Q: A lone phenylalanine lies midway along the helical site on this target, a histidine kinase dimerization/phospho-acceptor domain-containing protein from Gammaproteobacteria.

The target reads: LEAERDLAITELRRLNETLEQHVDERSAELMKTEEKLRQSQKMEAVGQLTGGLAHDFNNLLAGISGSLELMQDRLKQNRITDVERYIKVALHASKRAAELTHRLLAFSRRQTLDPKPTDVGSLVDGMQELIQRSVGPAISLQVQHSPDLWVSRVDASQLENALLNLCI

The starting minibinder, of 71 residues, reads: SEIEVLIDLVSETIEPLKSAGKEFKEAVKALEDEGGGEEIVEALKKQMPALSKEIKKLAKVFKDLKKLDKS

Modelled complex:
């Protein structure tokens, strides 16, 4: 009877250890899957953002290049008038390029998205006044969403920032 | 002097563009380390030579303006 109890206790300990190992393995698998999802979502967002940023960056570089060519032509002709105007155009474009790359770097460095169950409808409703201020009184803002929206797993702060950036 | 103003403006133009180059390289590195976005990373990398070219053009203009200032 004592030996049967000791065997039962030993078997319960083995079962508990096996269960703990299974939980640990499953938990690690879930973390790995979430990390892959975060990576994929980040790259998708970067891809959408990058398409516009690459185009803007190319336009800024083309503007700098064109201004420099005109300036070099004036210098070769010993015509210093208008040179200041051309370099000021290049300066403005250079500063905008720095702003674009700064934003790209900040986005690239953000720790992976922290997706949580989020009521997107309530989030957008809460942003209405902020968006209105950002776009100005001349633009009529209308927010519509289905009353049956499902809760989505998103990073609420990132969604707010993305939405505001698209509106301005 | 008029040339000194232009030299200052060129110098002011170079600095943001160099900062952009540095931050652009860092952003590409961070995305590359993240993995999974090789096409995006390659598209961004193609912009690096154009940026370097504009910095070199500005550096040449700076030198040319300094020569004019000496004469």
């Amino acid at each position: 009877l004592e030996a049967e109890r000791d065997l039962a206790i030993t078997e319960l300990r083995r079962l508990n250890e096996t269960l703990e190992q299974h939980v640990d393995e499953r938990s690690a698998e879930l973390m790995k899957t979430e990390e892959k999802l975060r990576q994929s979502q980040k790259m998708e967002a970067v891809g959408q953002l990058t398409g516009g940023l690459a185009h803007d960056f190319n336009n800024l570089l083309a503007g700098i290049s064109g201004s420099l060519e005109l300036m070099q032509d004036r210098l070769k002709q010993n015509r210093i008038t208008d040179v200041e105007r051309y370099i000021k155009v290049a300066l403005h474009a250079s500063k905008r390029a720095a702003e674009l790359t700064h934003r790209l770097l900040a986005f690239s460095r953000r720790q992976t998205l922290d997706p949580k169950p989020t009521d997107v409808g309530s989030l957008v409703d809460g942003m209405q006044e902020l968006i209105q201020r950002s776009v100005g009184p001349a633009i009529s803002l209308q927010v519509q969403h289905s009353p049956d929206l499902w809760v989505s797993r998103v990073d609420a702060s990132q969604l707010e920032n993305a939405l505001l950036n698209l509106c301005i | 002097s008029e040339i000194e103003v232009l030299i200052d403006l060129v110098s002011e133009t170079i600095e943001p563009l160099k900062s952009a180059g540095k931050e652009f390289k860092e952003a590409v590195k961070a995305l590359e380390d993240e993995g999974g976005g090789e096409e995006i990373v390659e598209a961004l990398k193609k912009q690096m030579p154009a940026l370097s070219k504009e910095i070199k053009k500005l550096a040449k203009v700076f030198k040319d303006l300094k020569k004019l200032d000496k004469s």

How are its mutants judged?

A: Each is compared with the reference, the best design so far. All structures and outcomes are computed, with nothing measured in a lab. Residues belong to the binder unless marked as the target's.

Q: How does L65N change binding?

A: It erodes predicted binding severely. L65, late in helix 2, rests against target L75, and with asparagine the binder has no reliable placement. A polar amide may suit that hydrophobic neighbour poorly.

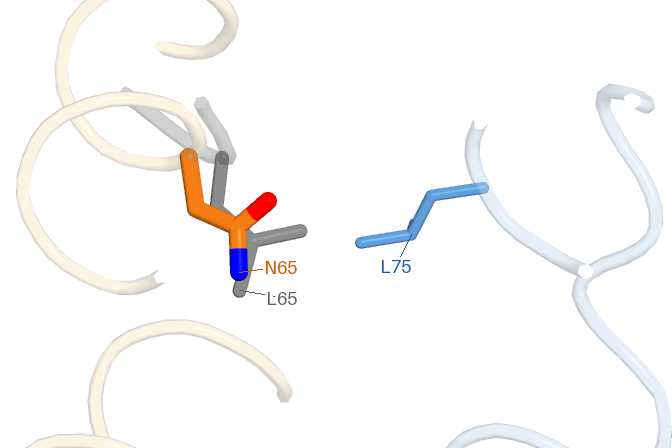
L65N beside target L75, with the old side chain gray, the new one orange and target residues blue. The close-ups each come from a single predicted structure, whose polar contacts are dashed; the text goes by what most predictions agree on, which may be fewer bonds.

Q: Does the E23N mutant lose affinity?

A: No, it gains predicted affinity and becomes the reference. This helix 1 position keeps touching target T101, H102 and L105, but its hydrogen bonding moves from target H102 to T101. The shorter, neutral side chain may fit better, even though T13 loses a backbone hydrogen bond to target S94.

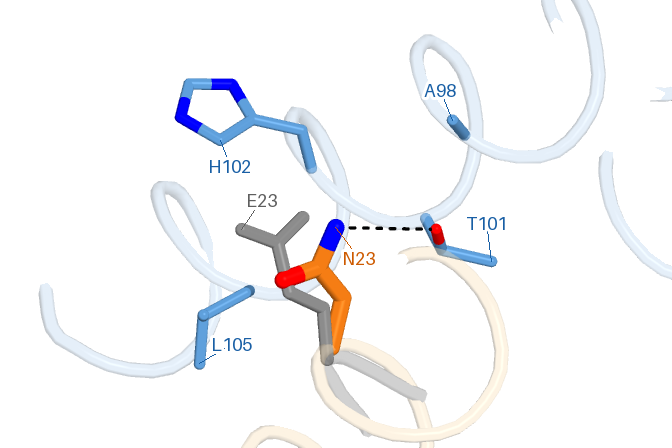
E23N among target A98, T101, H102 and L105.

Q: Is A43G likely to harm binding?

A: No, it is predicted to be neutral, so the reference stays. Neither residue at this helix 2 position holds steadily to the target, though I40 loses contact with target T50.

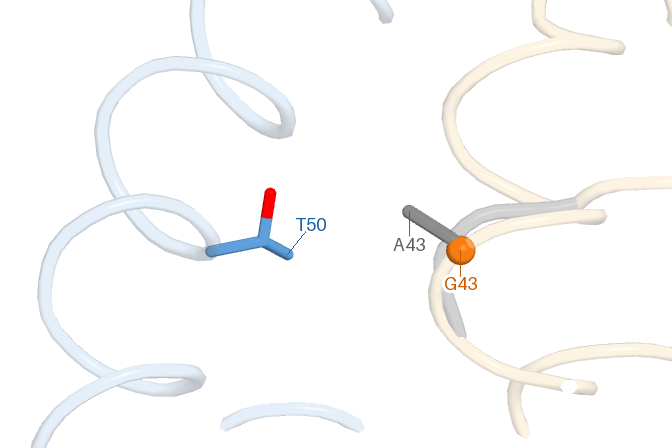
A43G near target T50.

Q: Does E34L show enhanced affinity over the reference?

A: No, modelled affinity is greatly diminished. E34, ending helix 1, forms salt bridges with target R38 and K42 and a backbone hydrogen bond to target Q39. Leucine gives these up and lies against target M43, Q111 and T112. Elsewhere, N23 loses its hydrogen bond and L44 leaves target T50 and L104, so the damage may extend beyond this polar corner.

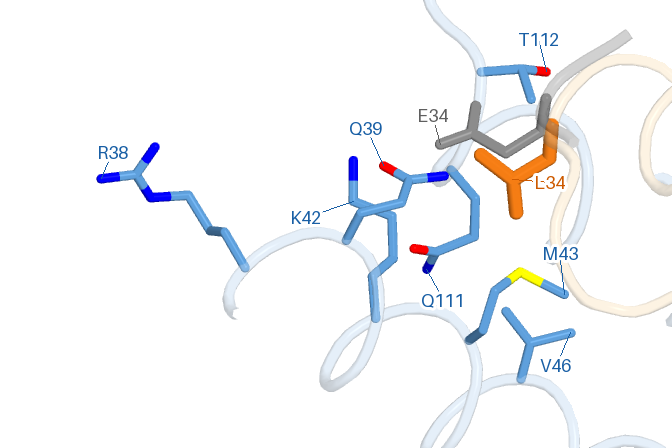
E34L with target R38, Q39, K42, M43, Q111 and T112.

Q: Quick question: does A20Y improve binding?

A: No, it is predicted to bind far worse. A20 in helix 1 nestles against target A97, A98 and T101, whereas the mutant yields no trustworthy arrangement of the complex. There is probably no room for a ring.

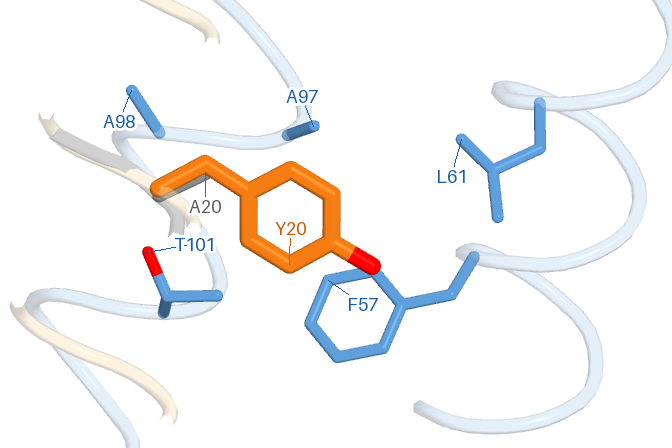
A20Y with target F57, L61, A97, A98 and T101.

Q: Do E12W and T13Q together make the binder less effective?

A: Yes, much less effective in the prediction. In helix 1, position 12 only grazes target L91 either way, while Q13 keeps threonine's contacts with target A90 and L91 and adds a hydrogen bond to target S94. E54 also gains a hydrogen bond, but N23 loses its own, and L9 and I40 shed some packing. Neither mutation can be blamed alone.

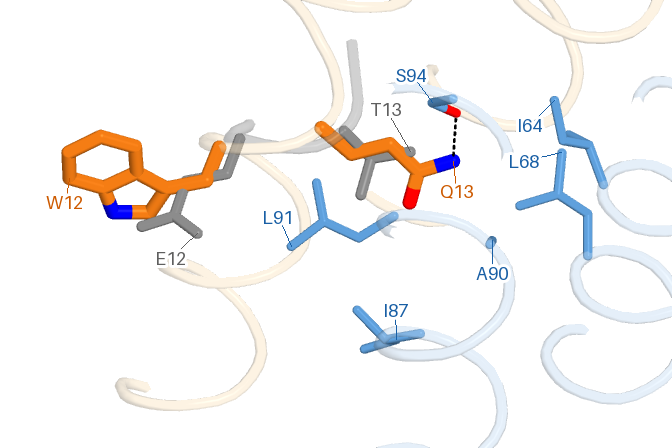
E12W and T13Q with target I87, A90, L91 and S94.

Q: Briefly, what do E2Q and P16N do to binding?

A: They boost predicted binding, and both join E23N in the reference. Position 2 touches target I80 as before. N16 keeps proline's contacts with target S94 and K95 and adds a hydrogen bond to that serine, while L9 leaves target E84. The new bond, or relieving helix 1 of a proline, could explain the gain, but neither mutation is tested alone.

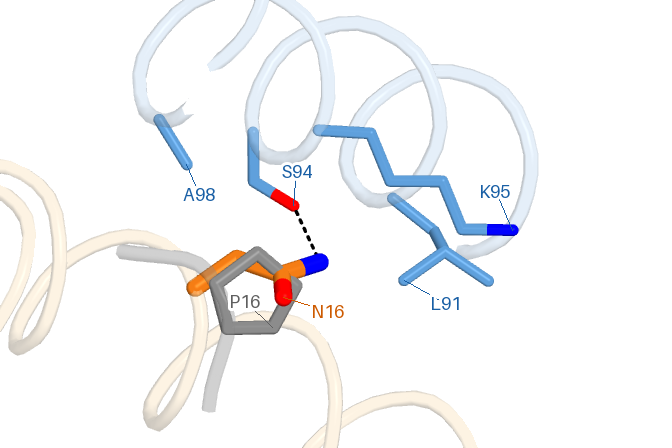
P16N with target L91, S94, K95 and A98.

Q: Does I40A cost affinity?

A: No, computed affinity is preserved, and the reference is unchanged. I40 in helix 2 covers target M43, G47 and T50, while alanine reaches only the threonine. The extra bulk appears dispensable.

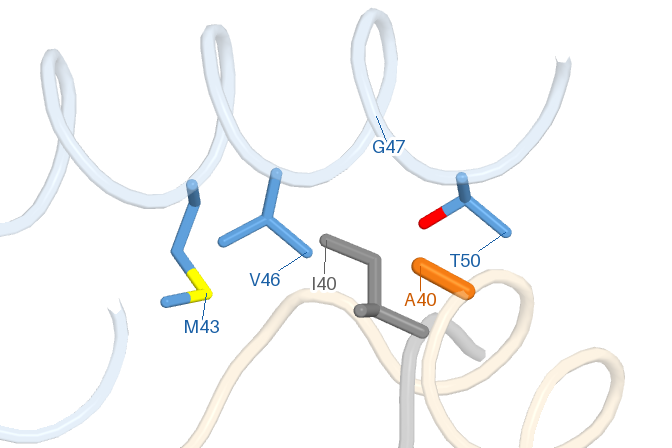
I40A with target M43, V46, G47 and T50.

Q: Is L9R with N23A likely to be harmful?

A: Yes, the pair is predicted to hurt. In helix 1, R9 keeps leucine's contacts with target I87 and K88, reaches target L91 and forms a salt bridge with target E84, but puts positive charge near the lysine. A23 keeps its neighbours but loses the hydrogen bond to target T101. Repulsion, the missing bond or both could be responsible.

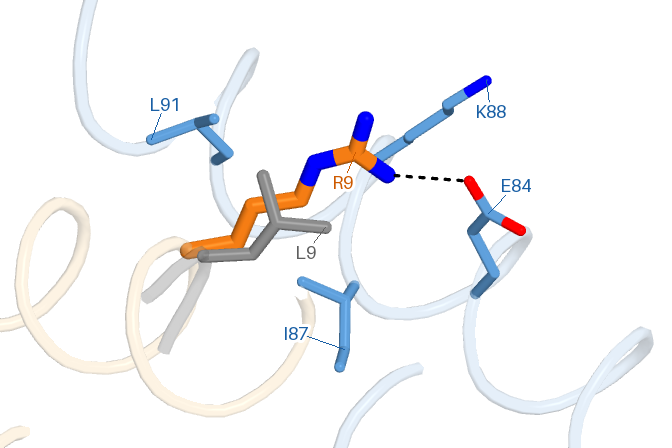
L9R with target E84, I87, K88 and L91.

Q: Does A43I enhance affinity?

A: No, predicted affinity is comparable, so alanine stays. Isoleucine reaches target T50, where alanine has no lasting contact. With glycine also tolerated, size seems to matter little here.

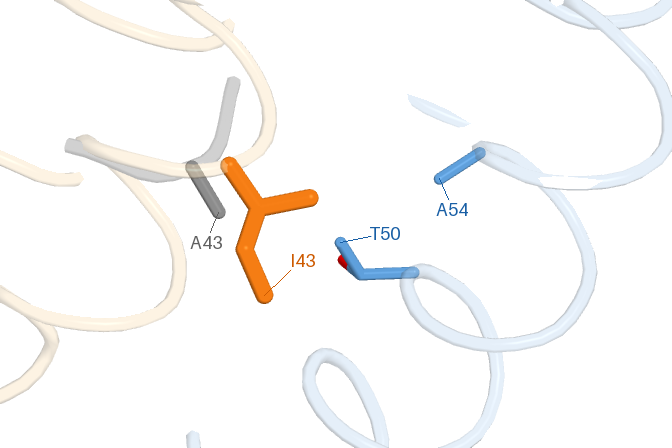
A43I near target T50 and A54.

Q: Does G37W make it bind better?

A: No, modelled binding stays about the same. The loop glycine merely brushes target M43, while tryptophan spreads over target K42, M43 and V46. Packing lost at N23, A30 and L31 may offset that, and the mutation is not kept.

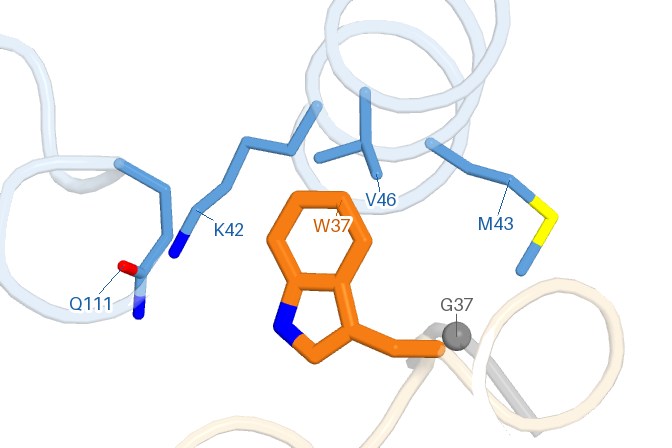
G37W with target K42, M43, V46 and Q111.

Q: Do V5R and A27Q render the binder less effective?

A: No, it is expected to be equally effective, and neither is kept. In helix 1, R5 turns a glancing contact with target E84 into a salt bridge. Q27 retains alanine's contacts with target L104 and L105 and hydrogen-bonds to target S108. Meanwhile A20, N23 and F24 lose some packing, perhaps cancelling any benefit.

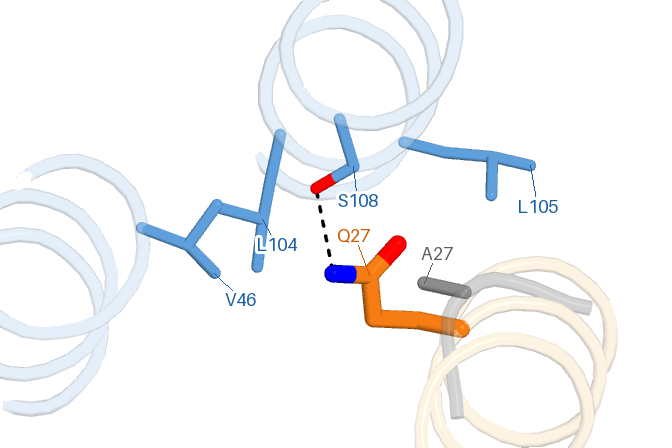
A27Q with target V46, L104, L105 and S108.

Q: How does D64T affect binding?

A: It leaves predicted binding as is, and the reference stands. D64 in helix 2 has no stable partner on the target, and threonine only skims target L75.

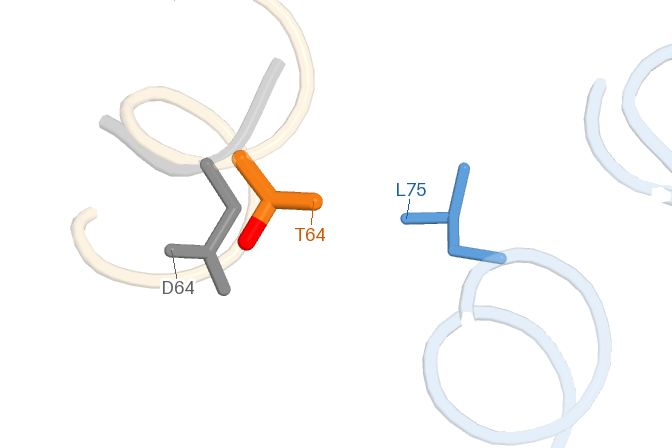
D64T near target L75.

Q: Does the mutant with E34Q and L44A lose affinity?

A: Yes, predicted affinity drops. Q34 trades the salt bridges to target R38 and K42 for hydrogen bonds to target T112 and the backbone of target S108. In helix 2, A44 loses leucine's hold on target T50 and L104. Either mutation could account for the drop.

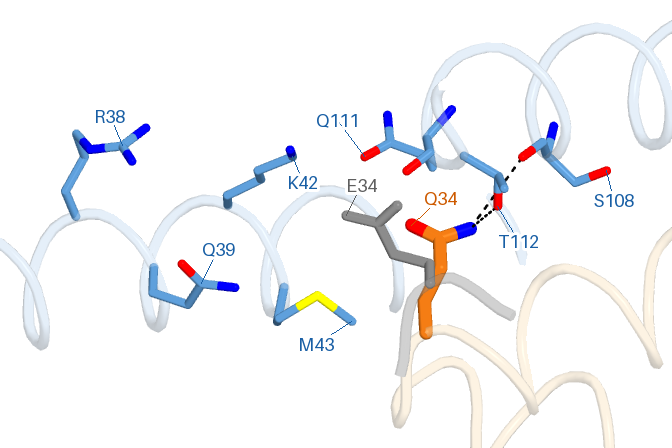
E34Q with target R38, K42, S108, Q111 and T112.

Q: Is F24L likely to do harm?

A: No, it is predicted to be neutral, and F24 stays. The ring in helix 1 lies against target T101 and L104, which leucine hardly reaches, so that close fit seems optional.

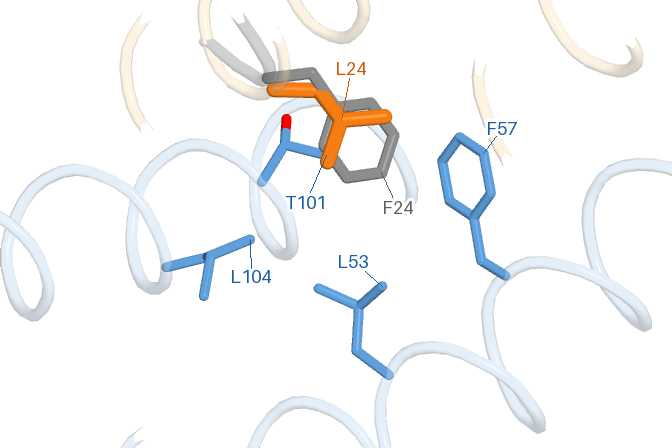
F24L with target L53, F57, T101 and L104.

Q: Does E34N show higher affinity than the reference?

A: No, computed affinity is comparable, and E34 remains. Asparagine loses the salt bridges, instead touching target Q111 and hydrogen-bonding to the backbone of target S108. The charge therefore seems replaceable by another polar group. That casts suspicion on L44A in the earlier pair, though glutamine need not behave like asparagine.

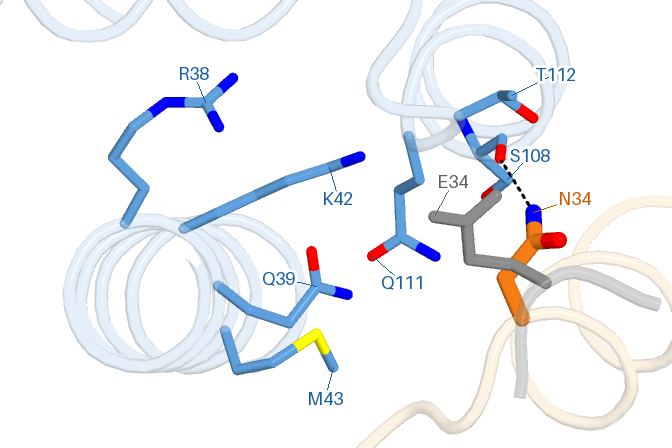
E34N with target R38, K42, S108 and Q111.

Q: Do Q2F and L51K improve binding?

A: No, predicted binding is about the same. F2, at the start of helix 1, extends from target I80 to T81 and E84. In helix 2, K51 exchanges target F57 for L61, while M48 picks up the phenylalanine. With other contacts gained and lost elsewhere, the changes may balance out.

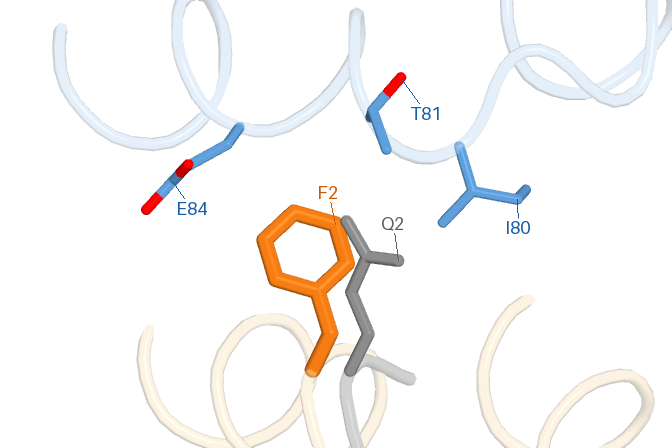
Q2F with target I80, T81 and E84.

Q: Which design comes out best overall?

A: The one carrying E2Q, P16N and E23N. It has a confidently modelled interface and is predicted to bind better than the start.

Its sequence is: SQIEVLIDLVSETIENLKSAGKNFKEAVKALEDEGGGEEIVEALKKQMPALSKEIKKLAKVFKDLKKLDKS

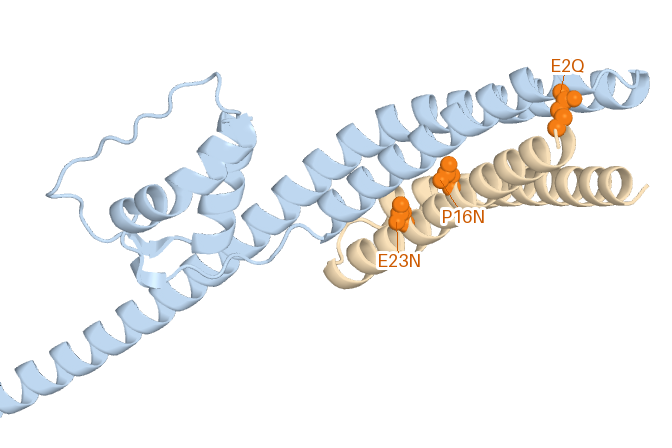
The whole final complex, with the target pale blue, the binder pale orange and side chains that differ from the start as orange spheres.

Q: What does this target want from a binder?

A: The predictions favor two helices with a largely hydrophobic face. On helix 1, L6, L9 and V10 gather around target I87, L17 meets target I64, and L31 meets target M43 and V46. On helix 2, L44 spans target T50 and L104, Q47 and L51 cover target F57, and L58 meets target L68. Most of these are never mutated alone, so their individual importance is uncertain.

Along that face, they favor short, neutral hydrogen-bonding side chains: asparagine at 23 for target T101, and probably at 16 for target S94, although that gain comes together with E2Q. Position 20 appears to need a small residue, and 34 a polar one such as glutamate or asparagine. Leucine is preferred to asparagine at 65, even though it is not among the final contacts.

They disfavor a bulky ring at 20, leucine at 34, and the pairs E12W with T13Q, L9R with N23A, and E34Q with L44A. Extra bulk at 37 or 43 brings no predicted gain, and a new salt bridge or hydrogen bond does not guarantee one.